# Mutational analysis of a minibinder against a GNAT family N-acetyltransferase

## The starting design

The starting design was a 74-residue minibinder that laid four β-strands against a largely helical face of its target, a GNAT family N-acetyltransferase from Bacteroidota. All structures and effects described here are model predictions, and none has been tested experimentally.

Target sequence: MSTKLRTASPEDIPTIIQLQEQIWEPTYRSILEPDQIEYMFAAMYSPEALLEQMTRMGHTFVLLEVDEGEAKPVLRGFAAFAPYVADTKIYKLHKIYVLPATQGSGYGKLLIQEIEQRCQELGAEELQLNVNRFNKALHFYQKQGFRVVREEDIAIGSYWMNDYIMSKPLREPFVRNSNQV

Starting binder sequence: EDDVLSIELELISWVRWNIRGRNWLLFIFRAEARGRDDDGEEVTVRFVLYILVYYNEDDDTPTPRFVFVEYDPN

A model of the two together, with the target as the first chain:
């Protein structure tokens, strides 16, 4: 069994939607009201929404595929990232999702480390993300070295997302002059 | 007149699927346009064209839902 992390193309959109249909509601059922969950999924994961994200908005999607010995690998997770328009040294992790049945397999860590590495290679000095204040994933991000830097309430249609913004420095490998290397 | 314009389209890929009774088609084309600049030099412009088309189940007239042009600097 092996894992592969690859960049998605628009041809992968149906597969992403199919996977996210299994993840979205379970992820948010204890955090958001059912109508909000449905509204946001339709707004962000329609074919046209995903195509716009991949093309016009410049989001890079990364797929986590697992080769389990079958004819083709199985998609178990994905992530998406892009630079901020106003400051290309700051990148945003827009999406990171892993199929719930595979929780505890380390796939979330593999994805986030891959995104961090790709952002570093692209010149990023900082990676940011939004997480709902009541999402248990907050603890996962803290363990990966992210810290809360501010709070944000975002209107989405008639609904609100009550988020933390978390940040992780990427380009500060050694900034102190305390001693030798 | 020295301006010559031709446009060639090549279908690179297409995807079809049905979601909740709705049919979608994505076409991806590589396009190459040839012409002459003000100095009479032949120029070639390359771009990728994304066309997302939607039908409903009773629809015999497809509706474009997304069109995007991305210039290829090569």
């Amino acid at each position: 069994m092996s894992t592969k992390l690859r960049t998605a193309s628009p041809e992968d959109i149906p597969t992403i939607i199919q996977l996210q249909e299994q993840i979205w509601e379970p992820t948010y059922r204890s955090i958001l009201e059912p109508d909000q969950i449905e509204y946001m999924f339709a707004a962000m994961y329609s074919p046209e929404a995903l195509l716009e994200q991949m093309t016009r908005m410049g989001h890079t999607f990364v797929l986590l595929e697992v080769d389990e010995g079958e004819a083709k690998p199985v998609l178990r997770g994905f992530a998406a990232f892009a630079p901020y328009v106003a400051d290309t040294k700051i990148y945003k992790l827009h999406k990171i999702y892993v199929l719930p049945a595979t929780q505890g397999s380390g796939y979330g860590k593999l994805l986030i480390q891959e995104i961090e590495q790709r952002c570093q290679e692209l010149g990023a000095e900082e990676l940011q993300l939004n997480v709902n204040r009541f999402n248990k994933a907050l603890h996962f991000y803290q363990k990966q070295g992210f810290r809360v830097v501010r709070e944000e309430d975002i209107a989405i249609g008639s609904y609100w997302m009550n988020d933390y913004i978390m940040s992780k420095p990427l380009r500060e490998p050694f900034v102190r002059n305390s001693n030798q290397v | 007149e020295d301006d010559v314009l031709s446009i060639e389209l090549e279908l690179i890929s297409w995807v079809r699927w049905n979601i909740r009774g709705r049919n979608w088609l994505l076409f991806i084309f590589r396009a190459e346009a040839r012409g002459r600049d003000d100095d009479g030099e032949e120029v070639t412009v390359r771009f990728v064209l994304y066309i997302l088309v939607y039908y409903n189940e009773d629809d015999d007239t497809p509706t474009p839902r997304f069109v995007f042009v991305e210039y290829d600097p090569n």

On the binder's first strand, Ser13 hydrogen-bonded to target Glu11, while Val15, Trp17 and Ile19 covered a patch around target Pro14, Ile17 and Pro47. Trp24 and Leu26 on the second strand and Tyr50 and Leu52 on the third extended this coverage to target Pro10, Leu51 and Thr55. On the fourth, Arg65 formed a salt bridge with target Glu48, and Phe66 and Phe68 lay along the same helix.

Each candidate was made from, and compared with, the current lead, initially the starting design. Residues belong to the binder unless marked as the target's.

## Leucine 26 to arginine

This mutation was computed to be strongly unfavorable and was discarded. Leu26, on the second strand, had rested against target Pro10 and Leu51, and with arginine the binder could not be placed reliably. A charged group probably suited these nonpolar neighbors poorly, since they offered nothing to replace its hydrogen bonds to water.

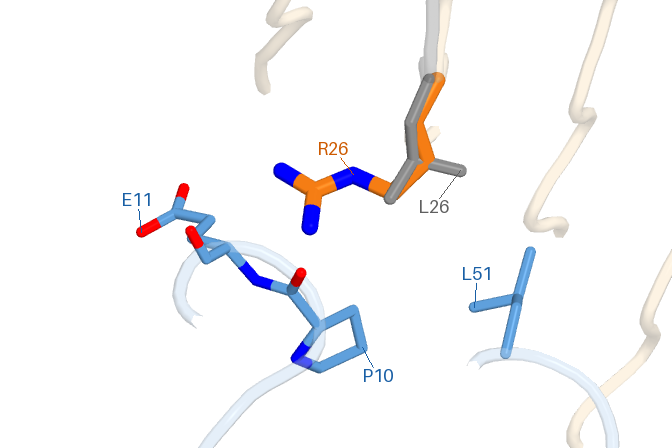
Leucine 26 to arginine, overlaid on the earlier pose near target Pro10, Glu11 and Leu51, with the old side chain gray, the new one orange and target residues blue. In every panel, a dashed line is a polar contact in that particular model; the text counts only contacts that most of the models share.

## Tyrosine 50 to proline, arginine 65 to glutamine and phenylalanine 66 to histidine

The candidate came out behind in the prediction and was dropped. Tyr50 had touched target Thr55, Arg65 had paired with target Glu48, and Phe66 had covered target Leu51 and Glu52. No dependable pose emerged. Proline lacks the backbone NH used in strand pairing and may have disturbed the sheet, but its effect was not isolated.

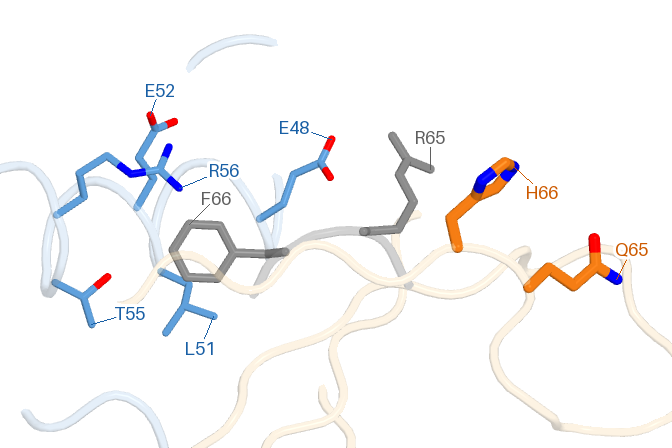
Phenylalanine 66 to histidine and arginine 65 to glutamine, overlaid on the earlier pose beside target Glu48, Leu51, Glu52, Thr55 and Arg56.

## Leucine 52 to phenylalanine

Computed binding went down, so leucine stayed. From the third strand, Leu52 had fitted against target Pro47, Glu48 and Leu51, whereas phenylalanine left the pose uncertain. Both side chains are hydrophobic, which suggested that size and shape mattered here too.

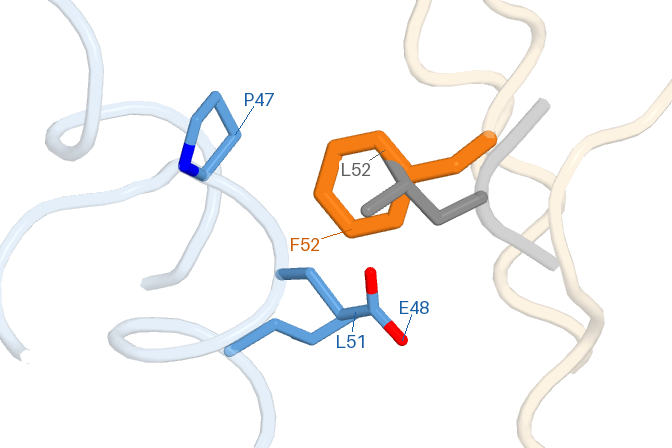
Leucine 52 to phenylalanine, with target Pro47, Glu48 and Leu51.

## Arginine 65 to methionine

This mutation was predicted to stabilize the complex, and the candidate became the current lead. The salt bridge to target Glu48 disappeared, and Met65 made no persistent contact of its own. Nearby, Tyr50 gained target Leu51, and Phe68 left target Thr55 to take over target Leu51 and Glu52 from Phe66. The benefit may have come from this repacking, with the salt bridge worth little once the cost of shedding water was paid.

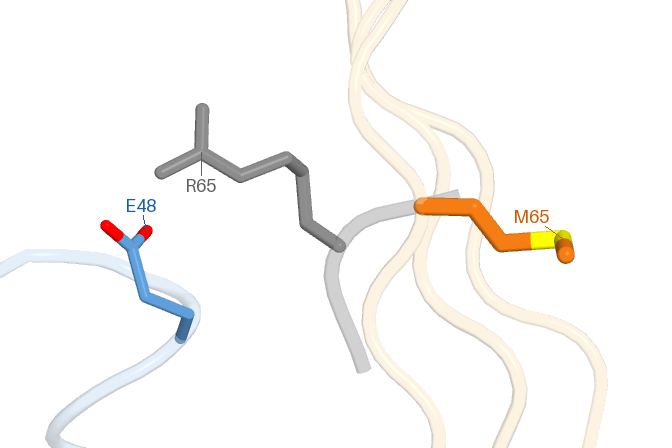
Arginine 65 to methionine, beside target Glu48.

## Leucine 11 to tyrosine, serine 13 to arginine and tryptophan 24 to tyrosine

The prediction was essentially unchanged, and the current lead was kept. Position 11, on the first strand, made no lasting contact as either residue. Arg13 replaced serine's hydrogen bond to target Glu11 with a salt bridge and side-chain packing, while Tyr24 met target Pro47 as tryptophan had. The added charge pair brought no net gain in this combination.

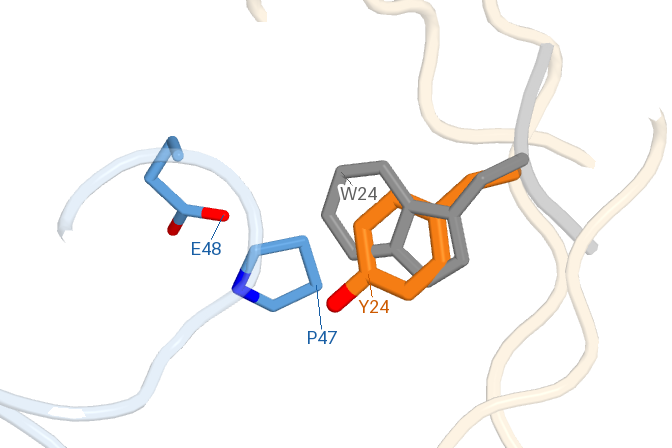
Tryptophan 24 to tyrosine, with target Pro47 and Glu48.

## Arginine 20 to valine, leucine 26 to phenylalanine and leucine 52 to glutamine

This candidate fell far behind in the prediction and was rejected. Arg20, in a loop, had paired with target Glu21 and leaned on target Phe41, while Leu26 had only grazed target Pro10 and Leu51. The binder no longer settled into a reliable pose. Losing the charge pair, enlarging position 26 and putting a polar amide near target Pro47 and Leu51 could each have contributed.

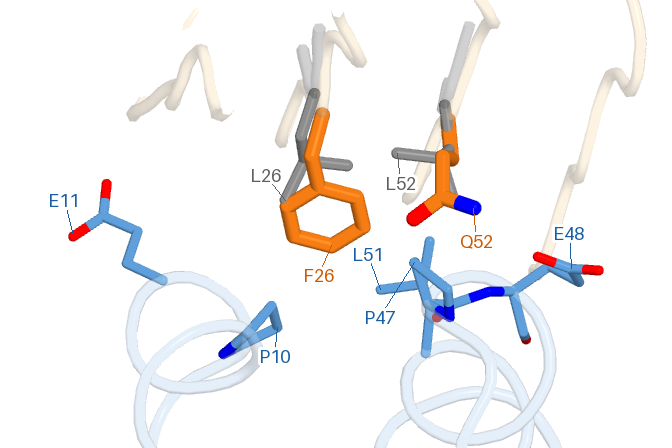
Leucine 52 to glutamine and leucine 26 to phenylalanine, overlaid on the earlier pose with target Pro10, Glu11, Pro47, Glu48 and Leu51.

## Tryptophan 17 to methionine

The mutation was predicted to destabilize the complex and was set aside. The broad ring of Trp17 had spanned target Ile13, Pro14 and Pro47, but methionine reached only target Pro14. Val15 picked up that proline as Ile19 lost it, and Arg20 lost its salt bridge to target Glu21. With these neighbors, the slimmer side chain apparently left the nonpolar patch underfilled.

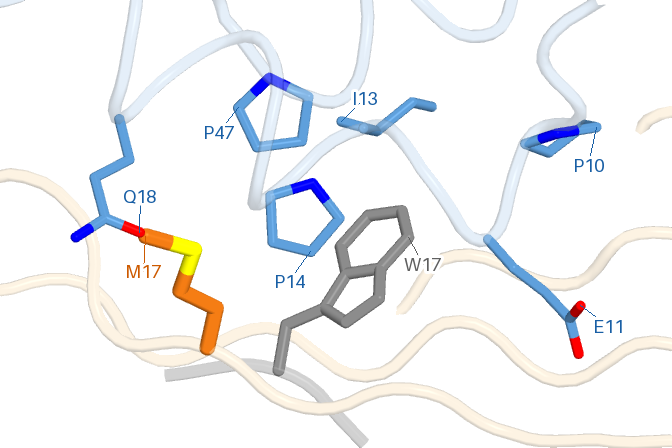
Tryptophan 17 to methionine, among target Pro10, Glu11, Ile13, Pro14, Gln18 and Pro47.

## Leucine 26 to isoleucine, leucine 52 to asparagine and phenylalanine 66 to tyrosine

Computed binding dropped sharply, leaving the current lead in place. Leu26 had been in marginal contact with the target, and Phe66 had lain against target Glu48. The new pose was unreliable. Short, polar asparagine was the most drastic change and would poorly replace Leu52 against target Pro47 and Leu51, although the three effects could not be separated.

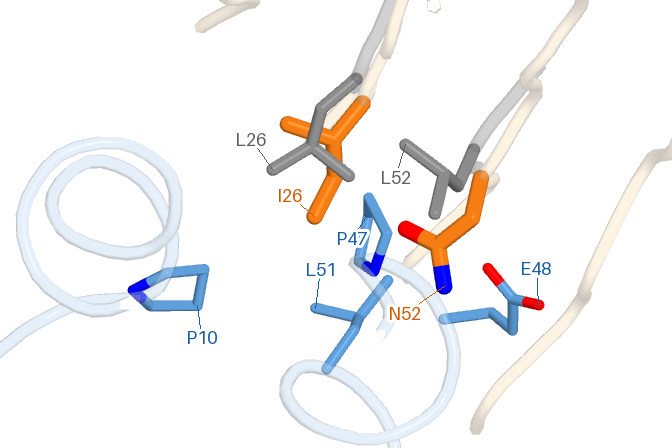
Leucine 52 to asparagine and leucine 26 to isoleucine, overlaid on the earlier pose near target Pro10, Pro47, Glu48 and Leu51.

## Tryptophan 17 to methionine, isoleucine 19 to phenylalanine and tyrosine 71 to isoleucine

The candidate came out ahead in the prediction, and all three mutations were carried forward. Ile19 had touched target Pro14, Ile17 and Pro47. Phe19 gave up the first of these but added target Phe41, Ala42, Tyr45 and Ser46. Met17 now kept tryptophan's partners, Arg20 gained a salt bridge to target Glu38, and loop position 71 remained out of contact.

Because methionine alone had been computed to be unfavorable, the gain plausibly came from the new ring filling a partly aromatic site and helping to seat Met17. Phe19 was not tested alone, however.

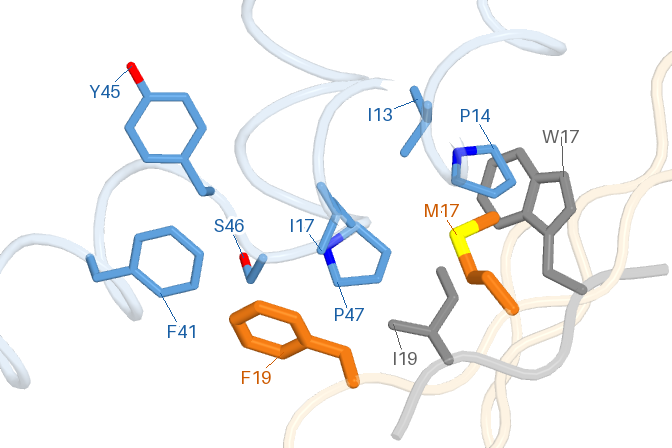
Isoleucine 19 to phenylalanine and tryptophan 17 to methionine, with target Ile13, Pro14, Ile17, Phe41, Tyr45, Ser46 and Pro47.

## Serine 6 to glutamate

This mutation was computed to be neutral and was not adopted. Neither side chain at this first-strand position engaged the target, so the added charge presumably had little to act on.

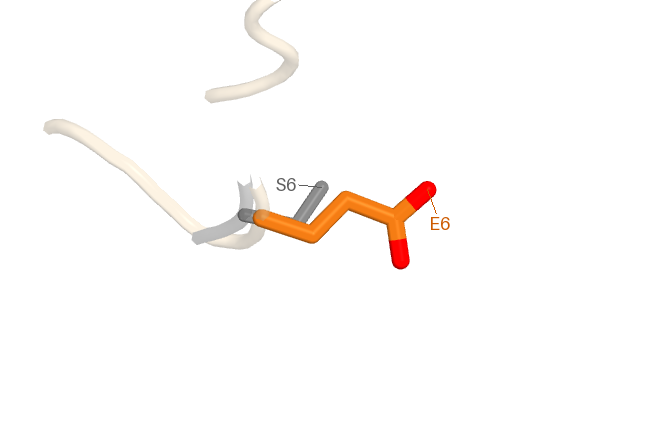
Serine 6 to glutamate, with no target residue near enough to be drawn.

## Phenylalanine 19 to valine, leucine 26 to alanine and glutamate 70 to leucine

Together these were predicted to destabilize the complex severely, and none was retained. No trustworthy pose was obtained. Valine would leave much of the Phe19 site empty, and alanine would probably fall short of target Pro10 and Leu51. These losses seemed likelier causes than the change at Glu70, which had only brushed target Met54 and Thr55 from the fourth strand.

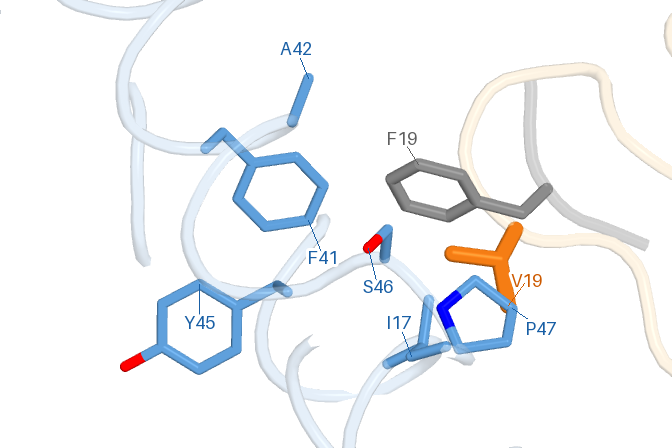
Phenylalanine 19 to valine, overlaid on the earlier pose with target Ile17, Phe41, Ala42, Tyr45, Ser46 and Pro47.

## Proline 62 to leucine and glutamate 70 to glutamine

Computed binding went up, making this candidate the current lead. Neither new side chain held a contact, but the fourth strand that carried them engaged differently. Met65 gained target Glu48, Val67 gained target Leu51, and the Phe66 backbone hydrogen-bonded to target Arg56. Elsewhere, Arg20 released target Glu21 and Phe41, and Ser13 lost its packing against target Glu11. Removing a proline or a negative charge may have let the strand settle better, though neither was tested separately.

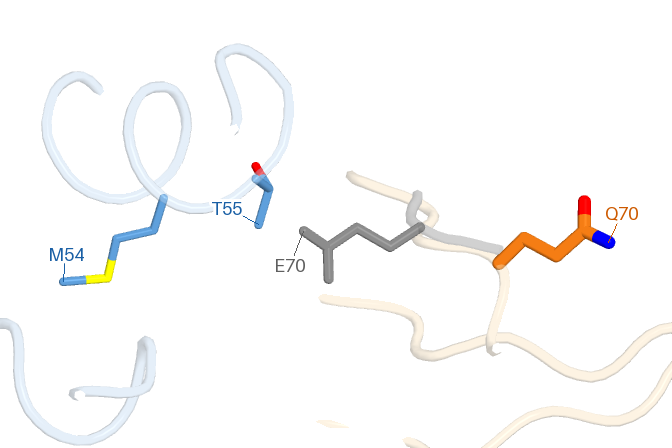
Glutamate 70 to glutamine, near target Met54 and Thr55.

## Serine 13 to arginine, phenylalanine 29 to tyrosine and phenylalanine 68 to arginine

The combination was computed to be highly unfavorable and was discarded. Arg13 formed a salt bridge with target Glu11, while position 29, on the second strand, stayed out of contact. Phe68 had no steady partner in the current lead, whereas Arg68 lay against target Leu51 and paired with target Glu52. However, the contacts just gained by Met65, Phe66 and Val67 were lost, which may have outweighed the new charge pairs.

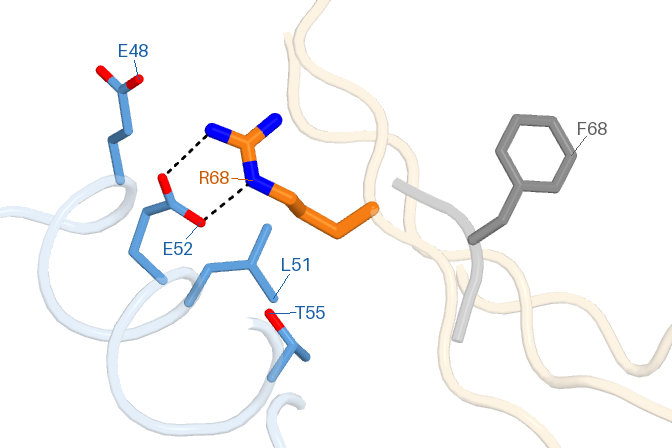
Phenylalanine 68 to arginine, with the old binder overlaid on the new pose beside target Glu48, Leu51, Glu52 and Thr55.

## Aspartate 2 to phenylalanine, tryptophan 24 to tyrosine and phenylalanine 68 to arginine

This candidate trailed the current lead in the prediction and was dropped. Loop position 2 remained out of contact, and Tyr24 kept target Pro47 while adding a hydrogen bond to target Glu48. Arg68 again paired with target Glu52 but also approached the like charge of target Arg56. That possible repulsion accompanied loss of the Phe66 backbone hydrogen bond and of Val67's hold on target Leu51 and Thr55.

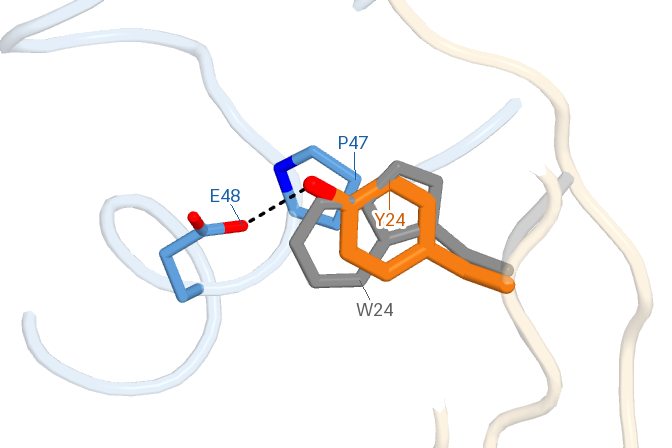
Tryptophan 24 to tyrosine, beside target Pro47 and Glu48.

## Serine 13 to arginine and tryptophan 24 to tyrosine

The pair was predicted to destabilize the complex and was not kept, although it had been part of a neutral candidate earlier. Arg13 formed its salt bridge to target Glu11, and Tyr24 hydrogen-bonded to target Glu48. Yet Phe66 lost its bond to target Arg56, and Val67 left target Leu51 and Thr55. The new polar contacts may have favored a pose that suited the fourth strand less well.

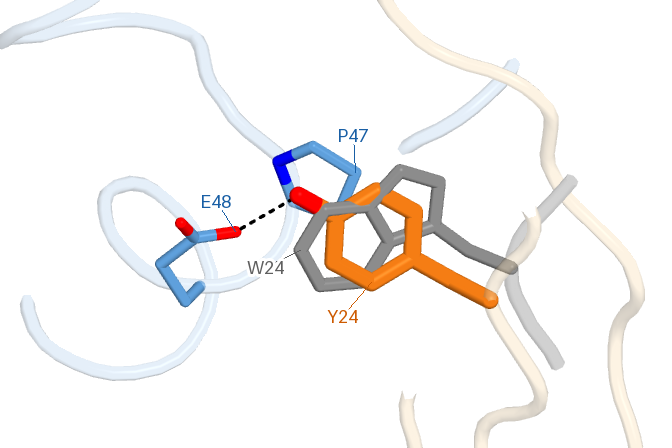
Tryptophan 24 to tyrosine, shown with target Pro47 and Glu48.

## Serine 13 to lysine, isoleucine 28 to tyrosine and methionine 65 to glutamate

Computed binding fell, and the current lead stood. Lys13 touched target Glu11 without serine's hydrogen bond, and Tyr28, on the second strand, only skimmed that glutamate where isoleucine had rested against it. Glu65 replaced methionine's packing against target Glu48 and Leu51 with a negative charge near target Glu48. Repulsion was a plausible contributor, and the same Phe66 and Val67 contacts were lost again.

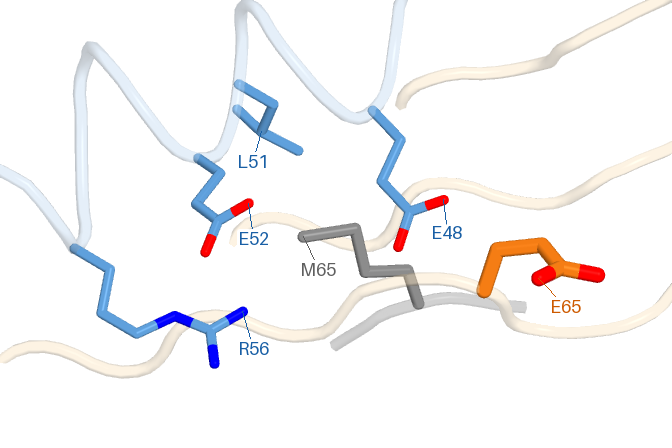
Methionine 65 to glutamate, with target Glu48, Leu51, Glu52 and Arg56.

## Leucine 52 to arginine, methionine 65 to glutamine and phenylalanine 66 to tryptophan

The candidate came out far behind in the prediction and was rejected. Arg52 formed a salt bridge with target Glu48 but gave up leucine's contacts with target Pro47 and Leu51. Gln65 and Trp66 made no lasting contacts, and Val67 lost target Thr55 and Arg56. The charge pair appeared to be poor compensation for so much lost packing.

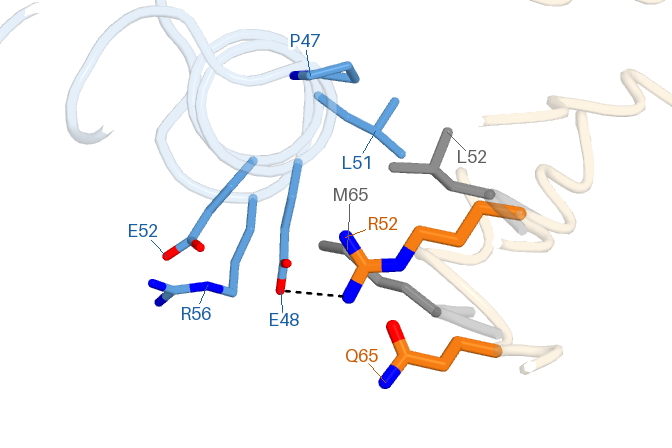
Leucine 52 to arginine and methionine 65 to glutamine, with target Pro47, Glu48, Leu51, Glu52 and Arg56.

## The final design

The best design overall carried Met17, Phe19, Leu62, Met65, Gln70 and Ile71. It came out far ahead of the starting design in the prediction, and its interface was modelled with confidence.

Final binder sequence: EDDVLSIELELISWVRMNFRGRNWLLFIFRAEARGRDDDGEEVTVRFVLYILVYYNEDDDTLTPMFVFVQIDPN

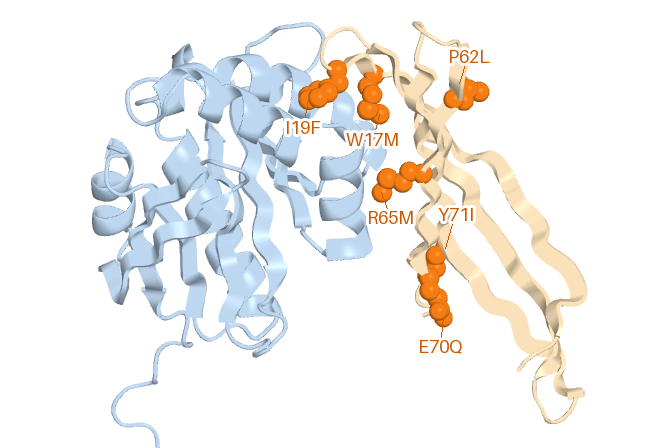
The final complex, with the target pale blue, the binder pale orange and side chains that differ from the start as orange spheres.

## What the predictions favor against this target

The predictions favored well-fitted nonpolar side chains around target Pro47 and Leu51. These included an aromatic ring at binder position 19 reaching target Phe41 and Tyr45, and leucines at 26 and 52, where every candidate with a replacement fell behind. Position 17 needed to cover target Ile13, Pro14 and Pro47, which methionine did only in the company of Phe19. On the fourth strand, the favored arrangement had Met65 and Val67 against target Leu51, with the Phe66 backbone bonded to target Arg56. Trp24, Tyr50 and Val69 added packing, while Ser13 and Arg20 supplied polar contacts to target Glu11 and Glu38.

The predictions argued against charged or polar side chains at 26, 52 and 65, a bulky ring at 52, and shrinking 19 and 26 together, though much of this evidence came from combined mutations. Candidates that placed new arginines opposite the target's glutamates never came out ahead, and such salt bridges appeared to be worth less than the packing they often displaced.